# Mutating a minibinder against a bacterial single-stranded DNA-binding protein

The target is a single-stranded DNA-binding protein from Pseudomonadota, possibly just one domain of it.

Target sequence: MSAIDNKSLQNLQLNVTGKVLRTRNYDGMFYTAVICPAKDAYSRPSIVEIRSKSRLGAQVDEEIKGMLCELSGFEGKAYRVTDRDTGEQRQIKPVNHFLDLVE

The site lay mostly on the target's strands and adjoining loops, offering aromatic, aliphatic and charged side chains along with exposed backbone. The binder was a 93-residue miniprotein that faced it mainly with helix 1, helix 2 and the loop between them.

Starting binder: GSIEEDYALGDVRGFLEDVIEEIENGENKYPLFQTVYNIDNMIGHEYDALPDYAREILDELLEEAKEVDDLDELLEVLKRRFDEYVEEVERHQ

Backbone model:
């Protein structure tokens, strides 16, 4: 009898598997857009963007498998929105997220 | 036309004006990547309420903002596209 142990992920880590849609460079980093398969016939595929210090090595239309990423983020700049019903302004303080490749 | 549309137009205008002023005055607290993310996020929040002419300008603004190498380049893009945005909004009043 054997047991399978899948305990390698740390908090906020995930594996990304999907097909590369495009790449871009920005501010010394690489950004790779990846379309990930839907989990079932009733879900839409997800598109995620992976930020990395190094090129992922996969070309557009190639598959990447099990790329370890870390969900990260920051509190963004608060902005004002106008309530359509009252005309009163209120603040939104967003939390902005991104995926970093664990390198 | 709608009131929601007018509110979205004004909220985006105010936000872009604030970001431009903060960068010009050395008061921006975010590094380049996060500054662009803040702009993209705010525009995204209002996007569906905006008229097509505003969406077109803001799409180009975001595309160009994602290509710059520093805050000075970002400021130039922002000022140019902001002026275009304001001009088009006023033309449609």
């Amino acid at each position: 009898m054997s047991a399978i142990d899948n305990k390698s992920l740390q908090n906020l880590q995930l594996n990304v598997t999907g097909k590369v849609l495009r790449t871009r460079n920005y501010d010394g980093m690489f950004y790779t857009a990846v379309i990930c398969p839907a989990k079932d016939a009733y879900s839409r595929p997800s598109i995620v963007e992976i930020r990395s210090k190094s090129r992922l090595g996969a070309q557009v239309d190639e598959e990447i498998k099990g790329m370890l990423c870390e969900l990260s983020g920051f509190e963004g700049k608060a902005y004002r929105v106008t309530d359509r019903d009252t005309g009163e302004q209120r603040q939104i303080k967003p939390v902005n997220h991104f995926l970093d490749l664990v390198e | 036309g709608s009131i929601e549309e007018d509110y979205a137009l004004g909220d985006v205008r105010g936000f872009l004006e604030d970001v431009i002023e903060e960068i010009e005055n050395g008061e921006n607290k975010y590094p380049l990547f996060q500054t662009v993310y803040n702009i993209d996020n705010m525009i995204g929040h209002e996007y569906d309420a905006l008229p097509d002419y505003a969406r077109e300008i803001l799409d180009e603004l975001l595309e160009e903002a994602k290509e710059v190498d520093d805050l000075d380049e970002l400021l130039e893009v922002l000022k140019r596209r902001f002026d275009e945005y304001v001009e088009e909004v006023e033309r449609h009043q």

All structures and binding outcomes here are computed predictions, with no experiment behind them. Each trial mutated the best binder so far, the incumbent, and was compared with it.

## Trial 1: Asn38→Tyr/His45→Tyr

After these two helix 2 mutations, the binder was predicted to bind more loosely. Asn38 had hydrogen-bonded to target Asn96 and the backbone of Lys77, while His45 rested against target Tyr79, Val81 and Ile92. The variant could not be placed reliably. A tyrosine ring may be too big for the close polar fit at 38, though either mutation could be responsible.

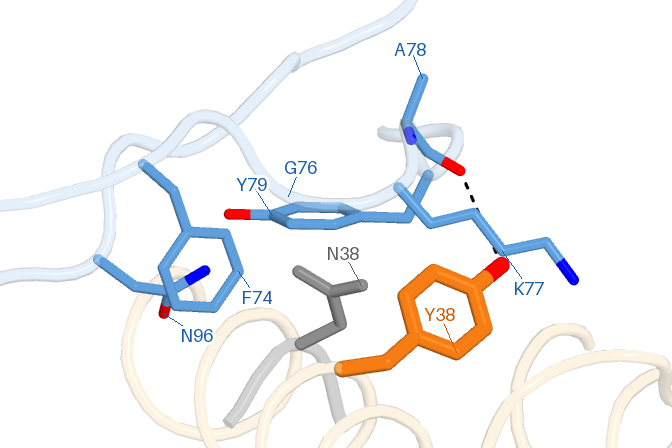
Asn38→Tyr near target Lys77 and Asn96, with the old side chain gray, the new one orange and target residues blue. These views use one predicted model apiece and draw its polar contacts as dashes; the discussion ignores those that don't recur across predictions.

## Trial 2: Asp11→Val/Phe33→Ile

When this pair was introduced, the predicted complex was far weaker. Asp11 on helix 1 had hydrogen-bonded to target Thr82, including its backbone, and Phe33 on helix 2 had sat among target Tyr26, Tyr31 and Phe98. No dependable pose emerged. Valine's side chain cannot form hydrogen bonds, which is one plausible cause.

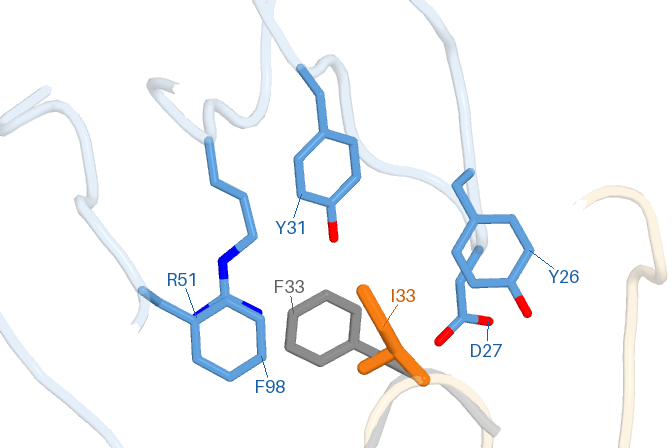
Phe33→Ile with target Tyr26, Tyr31 and Phe98.

## Trial 3: Tyr37→Arg/Met42→Lys

The predicted affinity with these mutations trailed the incumbent's by a wide margin. On helix 2, Tyr37 had contacted target Phe74, Asn96 and His97, and Met42 had leaned on target Tyr79. The new pose was uncertain, but two positive charges may have been costly to bury against these largely aromatic surfaces.

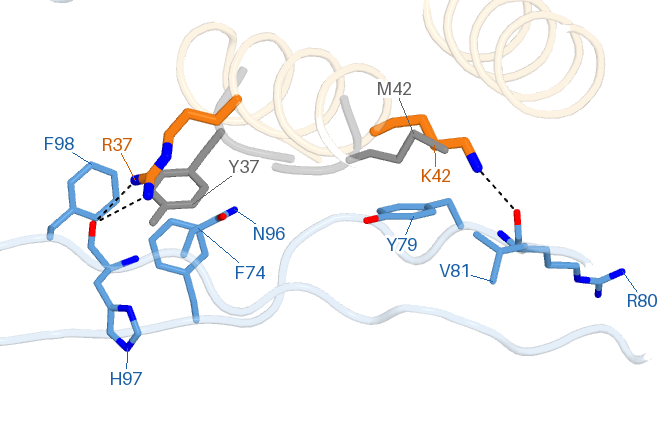
Tyr37→Arg/Met42→Lys with target Phe74, Tyr79, Asn96 and His97.

## Trial 4: Glu4→Ala

Introduced into the incumbent, Glu4→Ala produced essentially no change in predicted binding. Alanine, near the start of helix 1, still touched target Arg84 but gave up the salt bridge to it, while binder Asp11 gained one with target Arg80. Either the original ion pair contributed little or the new one compensated. The starting design remained the incumbent.

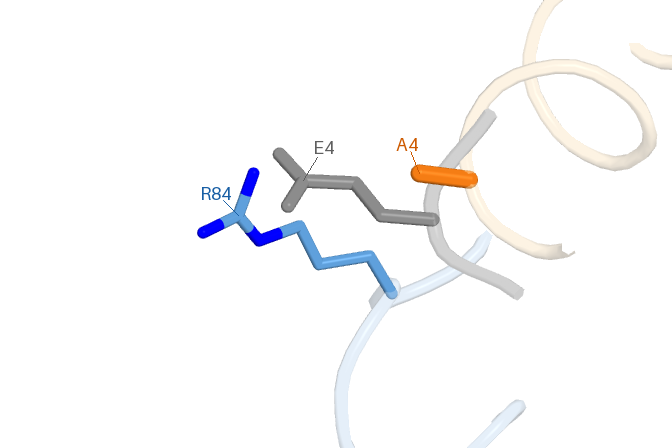
Glu4→Ala beside target Arg84.

## Trial 5: Glu22→Asp/Tyr30→Glu

Modelled binding deteriorated sharply with this pair. Glu22 on helix 1 had formed a salt bridge with target Lys77. Tyr30, in the loop, had covered target Phe74, Gly76 and Lys77 and hydrogen-bonded to the backbone of the latter two. With no trustworthy pose, the shorter reach at 22 and the missing ring at 30 both remained suspects.

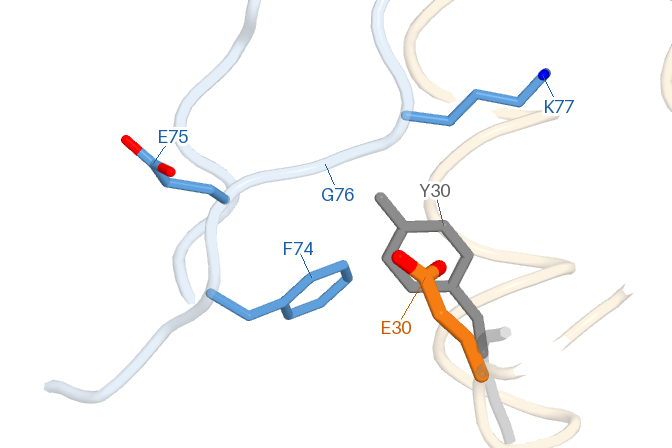
Tyr30→Glu laid onto the earlier design's pose, with target Phe74, Gly76 and Lys77.

## Trial 6: Tyr7→Phe/Asp18→Ser

After these helix 1 mutations, the binder was expected to bind far more loosely. Tyr7 had lain along target Thr82, Asp83, Arg84 and Gly87, whereas Asp18 only grazed target Arg80. The variant's placement was unreliable. Removing a hydroxyl and a charge may have hurt beside this polar stretch, but the old contacts did not explain so large a loss.

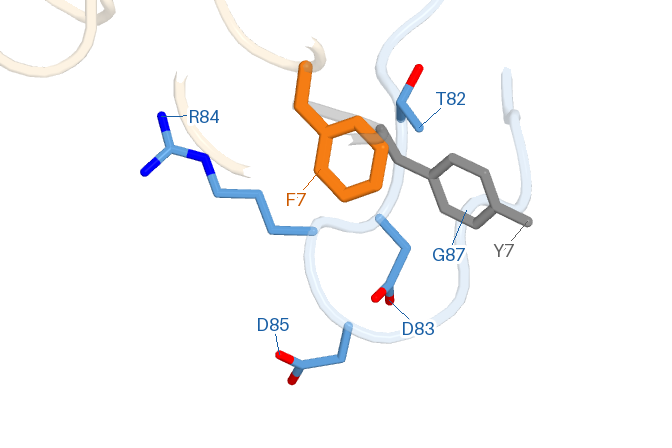
Tyr7→Phe with target Thr82, Asp83, Arg84 and Gly87.

## Trial 7: Glu22→Ala/Gln34→Trp

With these mutations, the computed complex was much weaker. Alanine could not keep Glu22's salt bridge to target Lys77, and tryptophan added considerable bulk on helix 2 where Gln34 had met target Phe74. No convincing pose was found, leaving lost charge pairing and crowding as possible explanations.

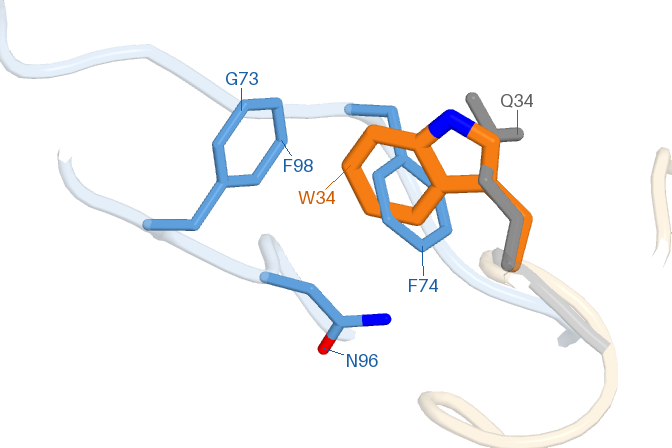
Gln34→Trp laid onto the earlier design's pose, with target Phe74, Asn96 and Phe98.

## Trial 8: Asp11→Met/Phe33→Tyr

The affinity expected from this pair fell far short of the incumbent's, and the binder's position was uncertain. Methionine was a poor substitute for Asp11 as a hydrogen-bond partner of target Thr82, while tyrosine added a hydroxyl near target Tyr26, Tyr31 and Phe98. As in trial 2, positions 11 and 33 changed together, so neither could be blamed alone.

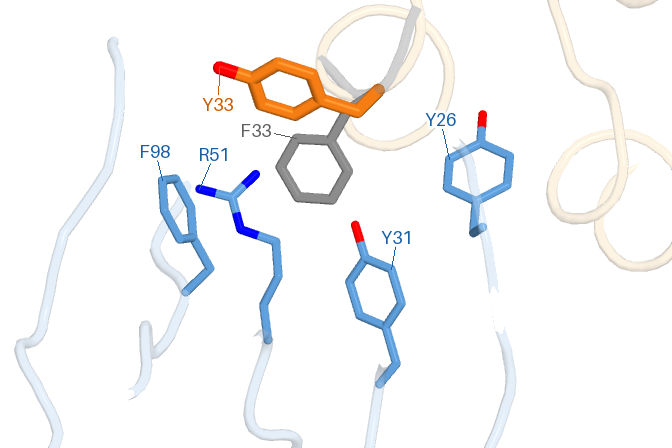
Phe33→Tyr laid onto the earlier design's pose, with target Tyr26, Tyr31 and Phe98.

## Trial 9: Phe15→Tyr/Gln34→Ile

Together, these mutations produced a large loss in predicted binding. Phe15 on helix 1 had nestled against target Lys77 and Tyr79, and Gln34 against target Phe74. The model did not settle on a pose. The extra hydroxyl at 15 may have lacked room, or branched, nonpolar isoleucine may have been a poor replacement for flexible, polar glutamine.

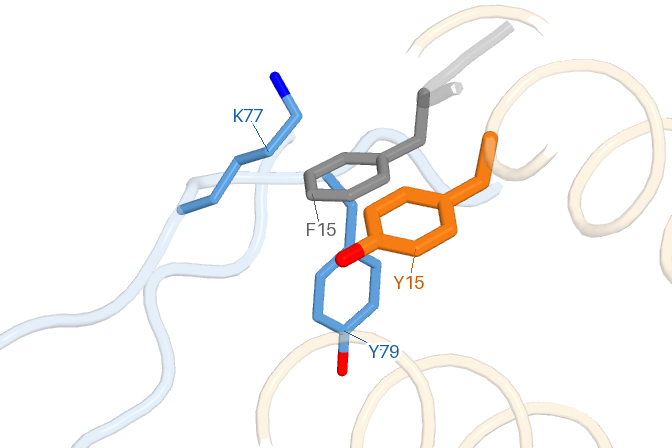
Phe15→Tyr with target Lys77 and Tyr79.

## Trial 10: Asp11→Glu/Tyr30→Thr

Predicted binding dropped steeply against the incumbent, with no reliable pose. Glutamate kept the charge at 11 but lengthened the side chain, possibly spoiling the hydrogen bonds to target Thr82. Threonine kept a hydroxyl at 30 but was probably too short to span target Phe74 through Lys77 as tyrosine had.

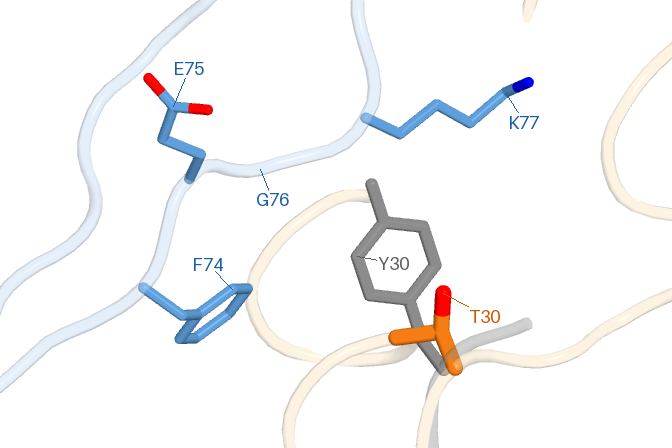
Tyr30→Thr laid onto the earlier design's pose, with target Phe74, Gly76 and Lys77.

## Trial 11: Asp11→Asn/Met42→Glu

After this pair, the binder was predicted to bind much more loosely, and it could not be positioned with confidence. Asparagine kept aspartate's size beside target Thr82 but dropped its charge, near target Arg80. Glutamate put a carboxylate where Met42 had touched the ring of target Tyr79. Either change could have been unfavorable.

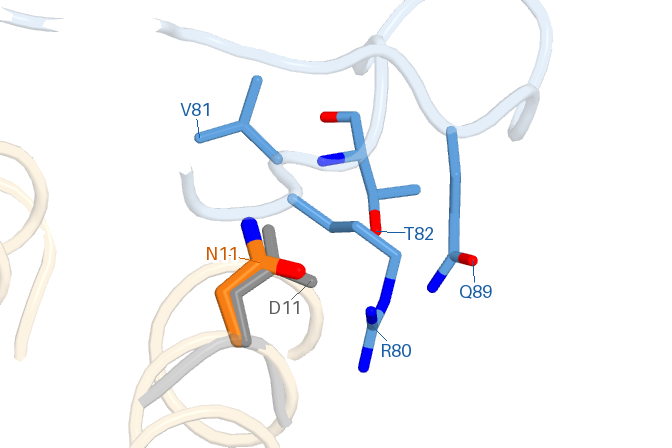
Asp11→Asn laid onto the earlier design's pose, with target Arg80, Val81 and Thr82.

## Trial 12: Phe15→Trp/Glu46→Met

When these mutations were introduced, the predicted complex was weaker. Trp15 kept the contacts with target Lys77 and Tyr79 and added a hydrogen bond to the Ala78 backbone. On helix 2, Met46 reached target Tyr79 and Val81, where glutamate had only brushed Val81. Binder Asp11 gained a salt bridge to target Arg80 and binder Asn41 a hydrogen bond to target Asn96, while binder His45 lost target Ile92. These mostly added contacts did not account for the decline.

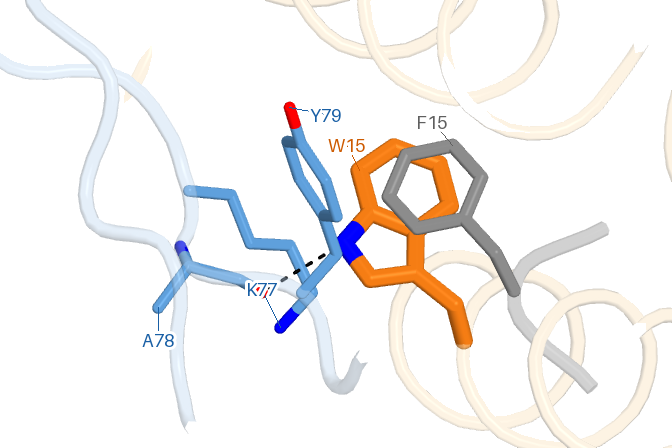
Phe15→Trp with target Lys77, Ala78 and Tyr79.

## Trial 13: Tyr37→Met

The predicted affinity conferred by Tyr37→Met exceeded the incumbent's. Methionine stayed against target Phe74 and Asn96, gave up His97 and the hydrogen bond to its backbone, and picked up Phe98. Binder Asn41 also gained a hydrogen bond to target Asn96. A flexible, uncharged side chain probably fitted the two phenylalanines better than a rigid ring. This variant became the incumbent.

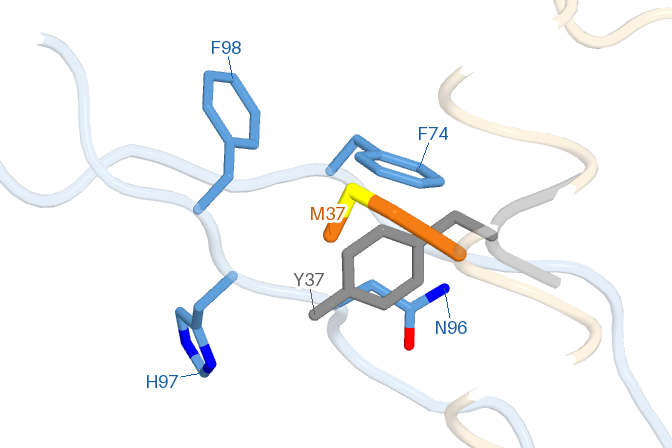
Tyr37→Met with target Phe74, Asn96, His97 and Phe98.

## Trial 14: Phe33→Val/Gln34→Glu

Introduced into the new incumbent, this pair produced a gain in predicted binding. Val33 kept target Tyr26 and Phe98, let go of Tyr31 and Arg51, and reached Asp27. Glu34 touched target Phe98 as well as Phe74. A salt bridge from binder Asp18 to target Arg80 disappeared. The smaller valine may have let helix 2 settle more snugly, but the credit could not be divided. Both mutations were carried forward.

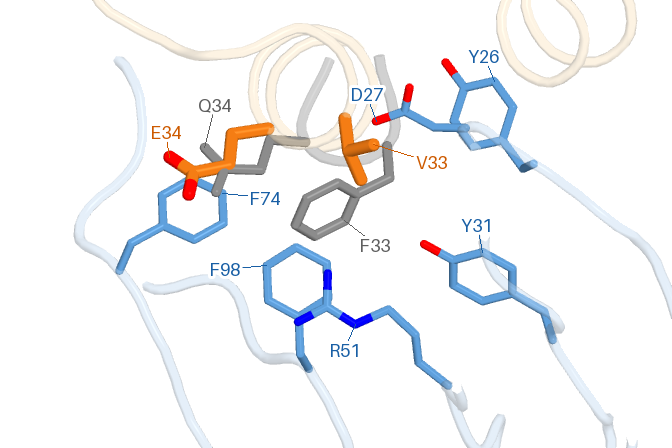
Phe33→Val/Gln34→Glu with target Tyr26, Asp27, Tyr31, Arg51, Phe74 and Phe98.

## Trial 15: Glu34→Leu

Modelled binding deteriorated greatly with Glu34→Leu. Leucine touched the same target residues, Phe74 and Phe98, but two hydrogen bonds vanished elsewhere: binder Tyr30 to the target Glu75 backbone, and binder Asn41 to target Tyr79. Despite the aromatic neighbors, position 34 seemed to need a slender side chain with a polar tip, perhaps to keep the surrounding interface aligned.

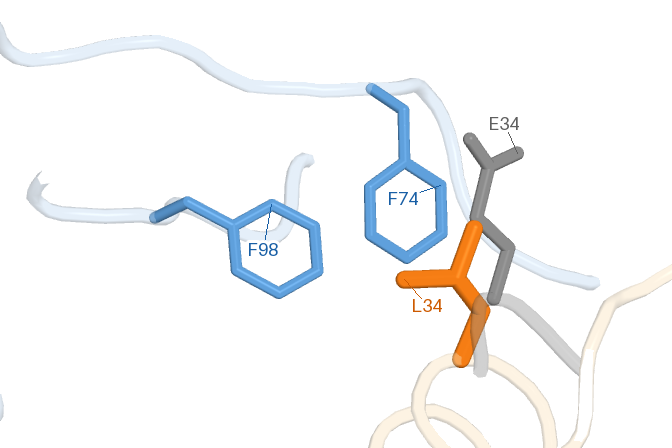
Glu34→Leu with target Phe74 and Phe98.

## Trial 16: Lys66→Arg/Glu67→Asn

After these helix 3 mutations, the binder was expected to bind about as before. Both positions only skimmed target Tyr26 before and after, with Arg66 also brushing target Arg24. Binder Leu32 gained contacts with target Tyr26 and Asp27. The mutated positions were probably too peripheral to matter much, and the incumbent stayed.

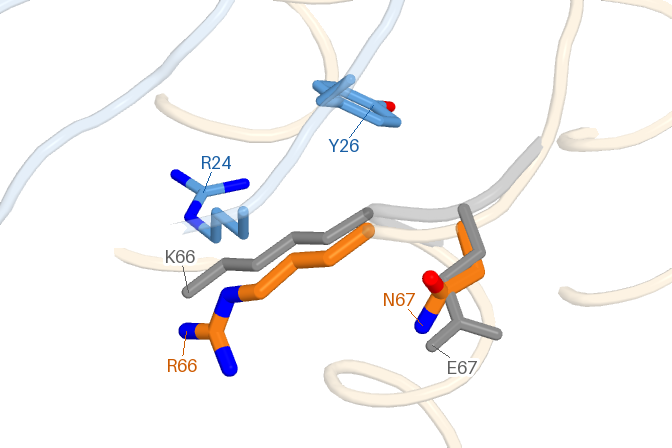
Lys66→Arg/Glu67→Asn near target Arg24 and Tyr26.

## Trial 17: Met42→Ile/Ile43→Val

With these helix 2 mutations, the predicted complex was tighter. Ile42 kept methionine's contact with target Tyr79, and position 43 had no lasting target contact in either form. Binder Leu32 gained target Tyr26 and Asp27, while Val33 lost Asp27. Hydrogen bonds from binder Tyr30 to the target Gly76 backbone and from binder Asn38 to target Asn96 were lost. The contacts offered no clear explanation, though subtle repacking of the helix is possible. Both mutations joined the incumbent.

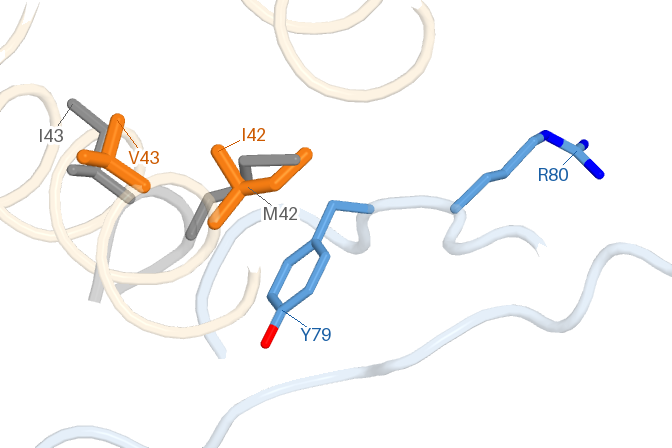
Met42→Ile/Ile43→Val near target Tyr79 and Arg80.

## Trial 18: Glu34→Tyr/Ile42→Tyr

The affinity predicted for this pair lagged far behind the incumbent's. Glu34 had fitted against target Phe74 and Phe98, and Ile42 against target Tyr79. The variant had no credible pose, so the two added rings may have crowded the target's aromatics instead of stacking with them.

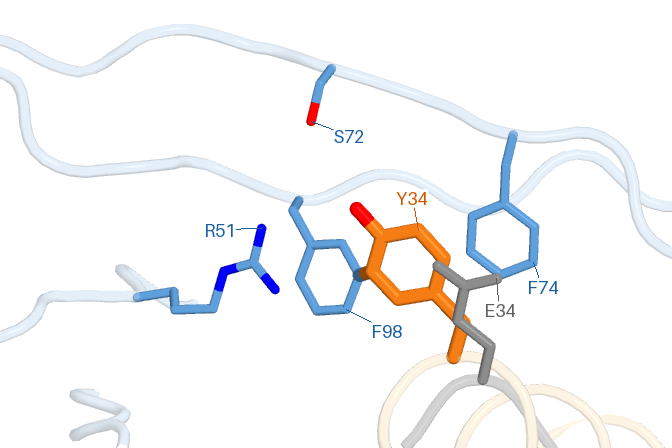
Glu34→Tyr with target Arg51, Phe74 and Phe98.

## Trial 19: Tyr30→Met/Glu34→Asp

These mutations produced a large loss in predicted binding. Met30 kept only target Phe74, losing Gly76, Lys77 and tyrosine's hydrogen bonds to the Glu75 and Lys77 backbone. The shorter Asp34 no longer reached target Phe98. Binder Phe15 and Val19 also left target Lys77, and Leu32 left Asp27. New contacts from binder Asp11, Glu22 and Val33 to target Thr82, Lys77 and Asp27, respectively, apparently could not offset those lost around Lys77.

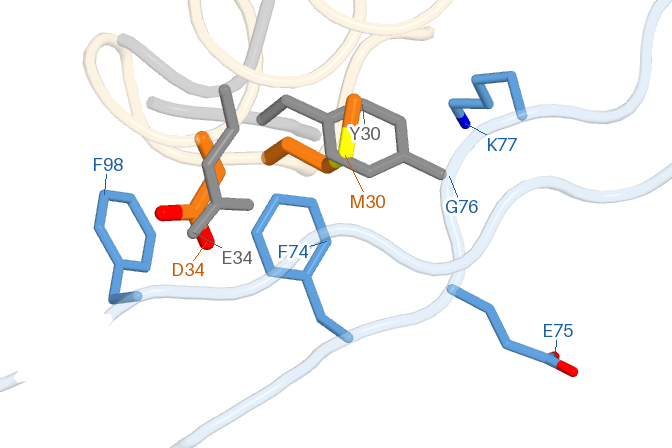
Tyr30→Met/Glu34→Asp with target Phe74, Glu75, Gly76, Lys77 and Phe98.

## The overall best design

The best design was the trial 17 variant, carrying Phe33→Val/Gln34→Glu/Tyr37→Met/Met42→Ile/Ile43→Val, all on helix 2. It was predicted to bind far better than the start, with a confidently modelled interface.

Final binder: GSIEEDYALGDVRGFLEDVIEEIENGENKYPLVETVMNIDNIVGHEYDALPDYAREILDELLEEAKEVDDLDELLEVLKRRFDEYVEEVERHQ

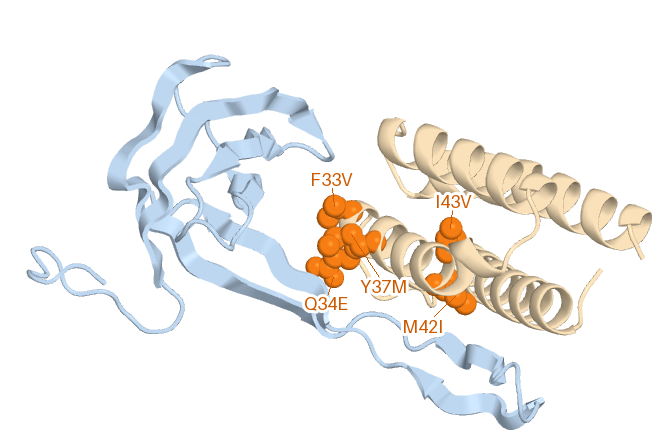
The whole final complex, with the target pale blue, the binder pale orange and side chains that differ from the start as orange spheres.

## What this target wants from a binder

Against target Tyr26, Phe74 and Phe98, the predictions favor modest side chains: valine at binder position 33, glutamate at 34 and methionine at 37. The evidence is cleanest where single mutations were tried, with methionine preferred to tyrosine at 37 and glutamate strongly preferred to leucine at 34. At 42, facing target Tyr79, they favor a medium aliphatic residue such as isoleucine.

They also favor keeping the binder's polar anchors: Tyr30 and Asn38 on the target backbone around Lys77, Asp11 on target Thr82, and Glu22 paired with Lys77. Binder Tyr7, Phe15 and His45 complete the cover along the same stretch. Every replacement at these positions lost predicted affinity, though always alongside a second mutation, so their individual importance is inferred. Positions 4, 66 and 67 appear more tolerant.

The predictions disfavor bulky rings, branched hydrophobes or a shortened acid at 34, and charged or aromatic residues at 42, again mostly on evidence from paired mutations. They also caution against choosing a side chain simply because it touches more of the target.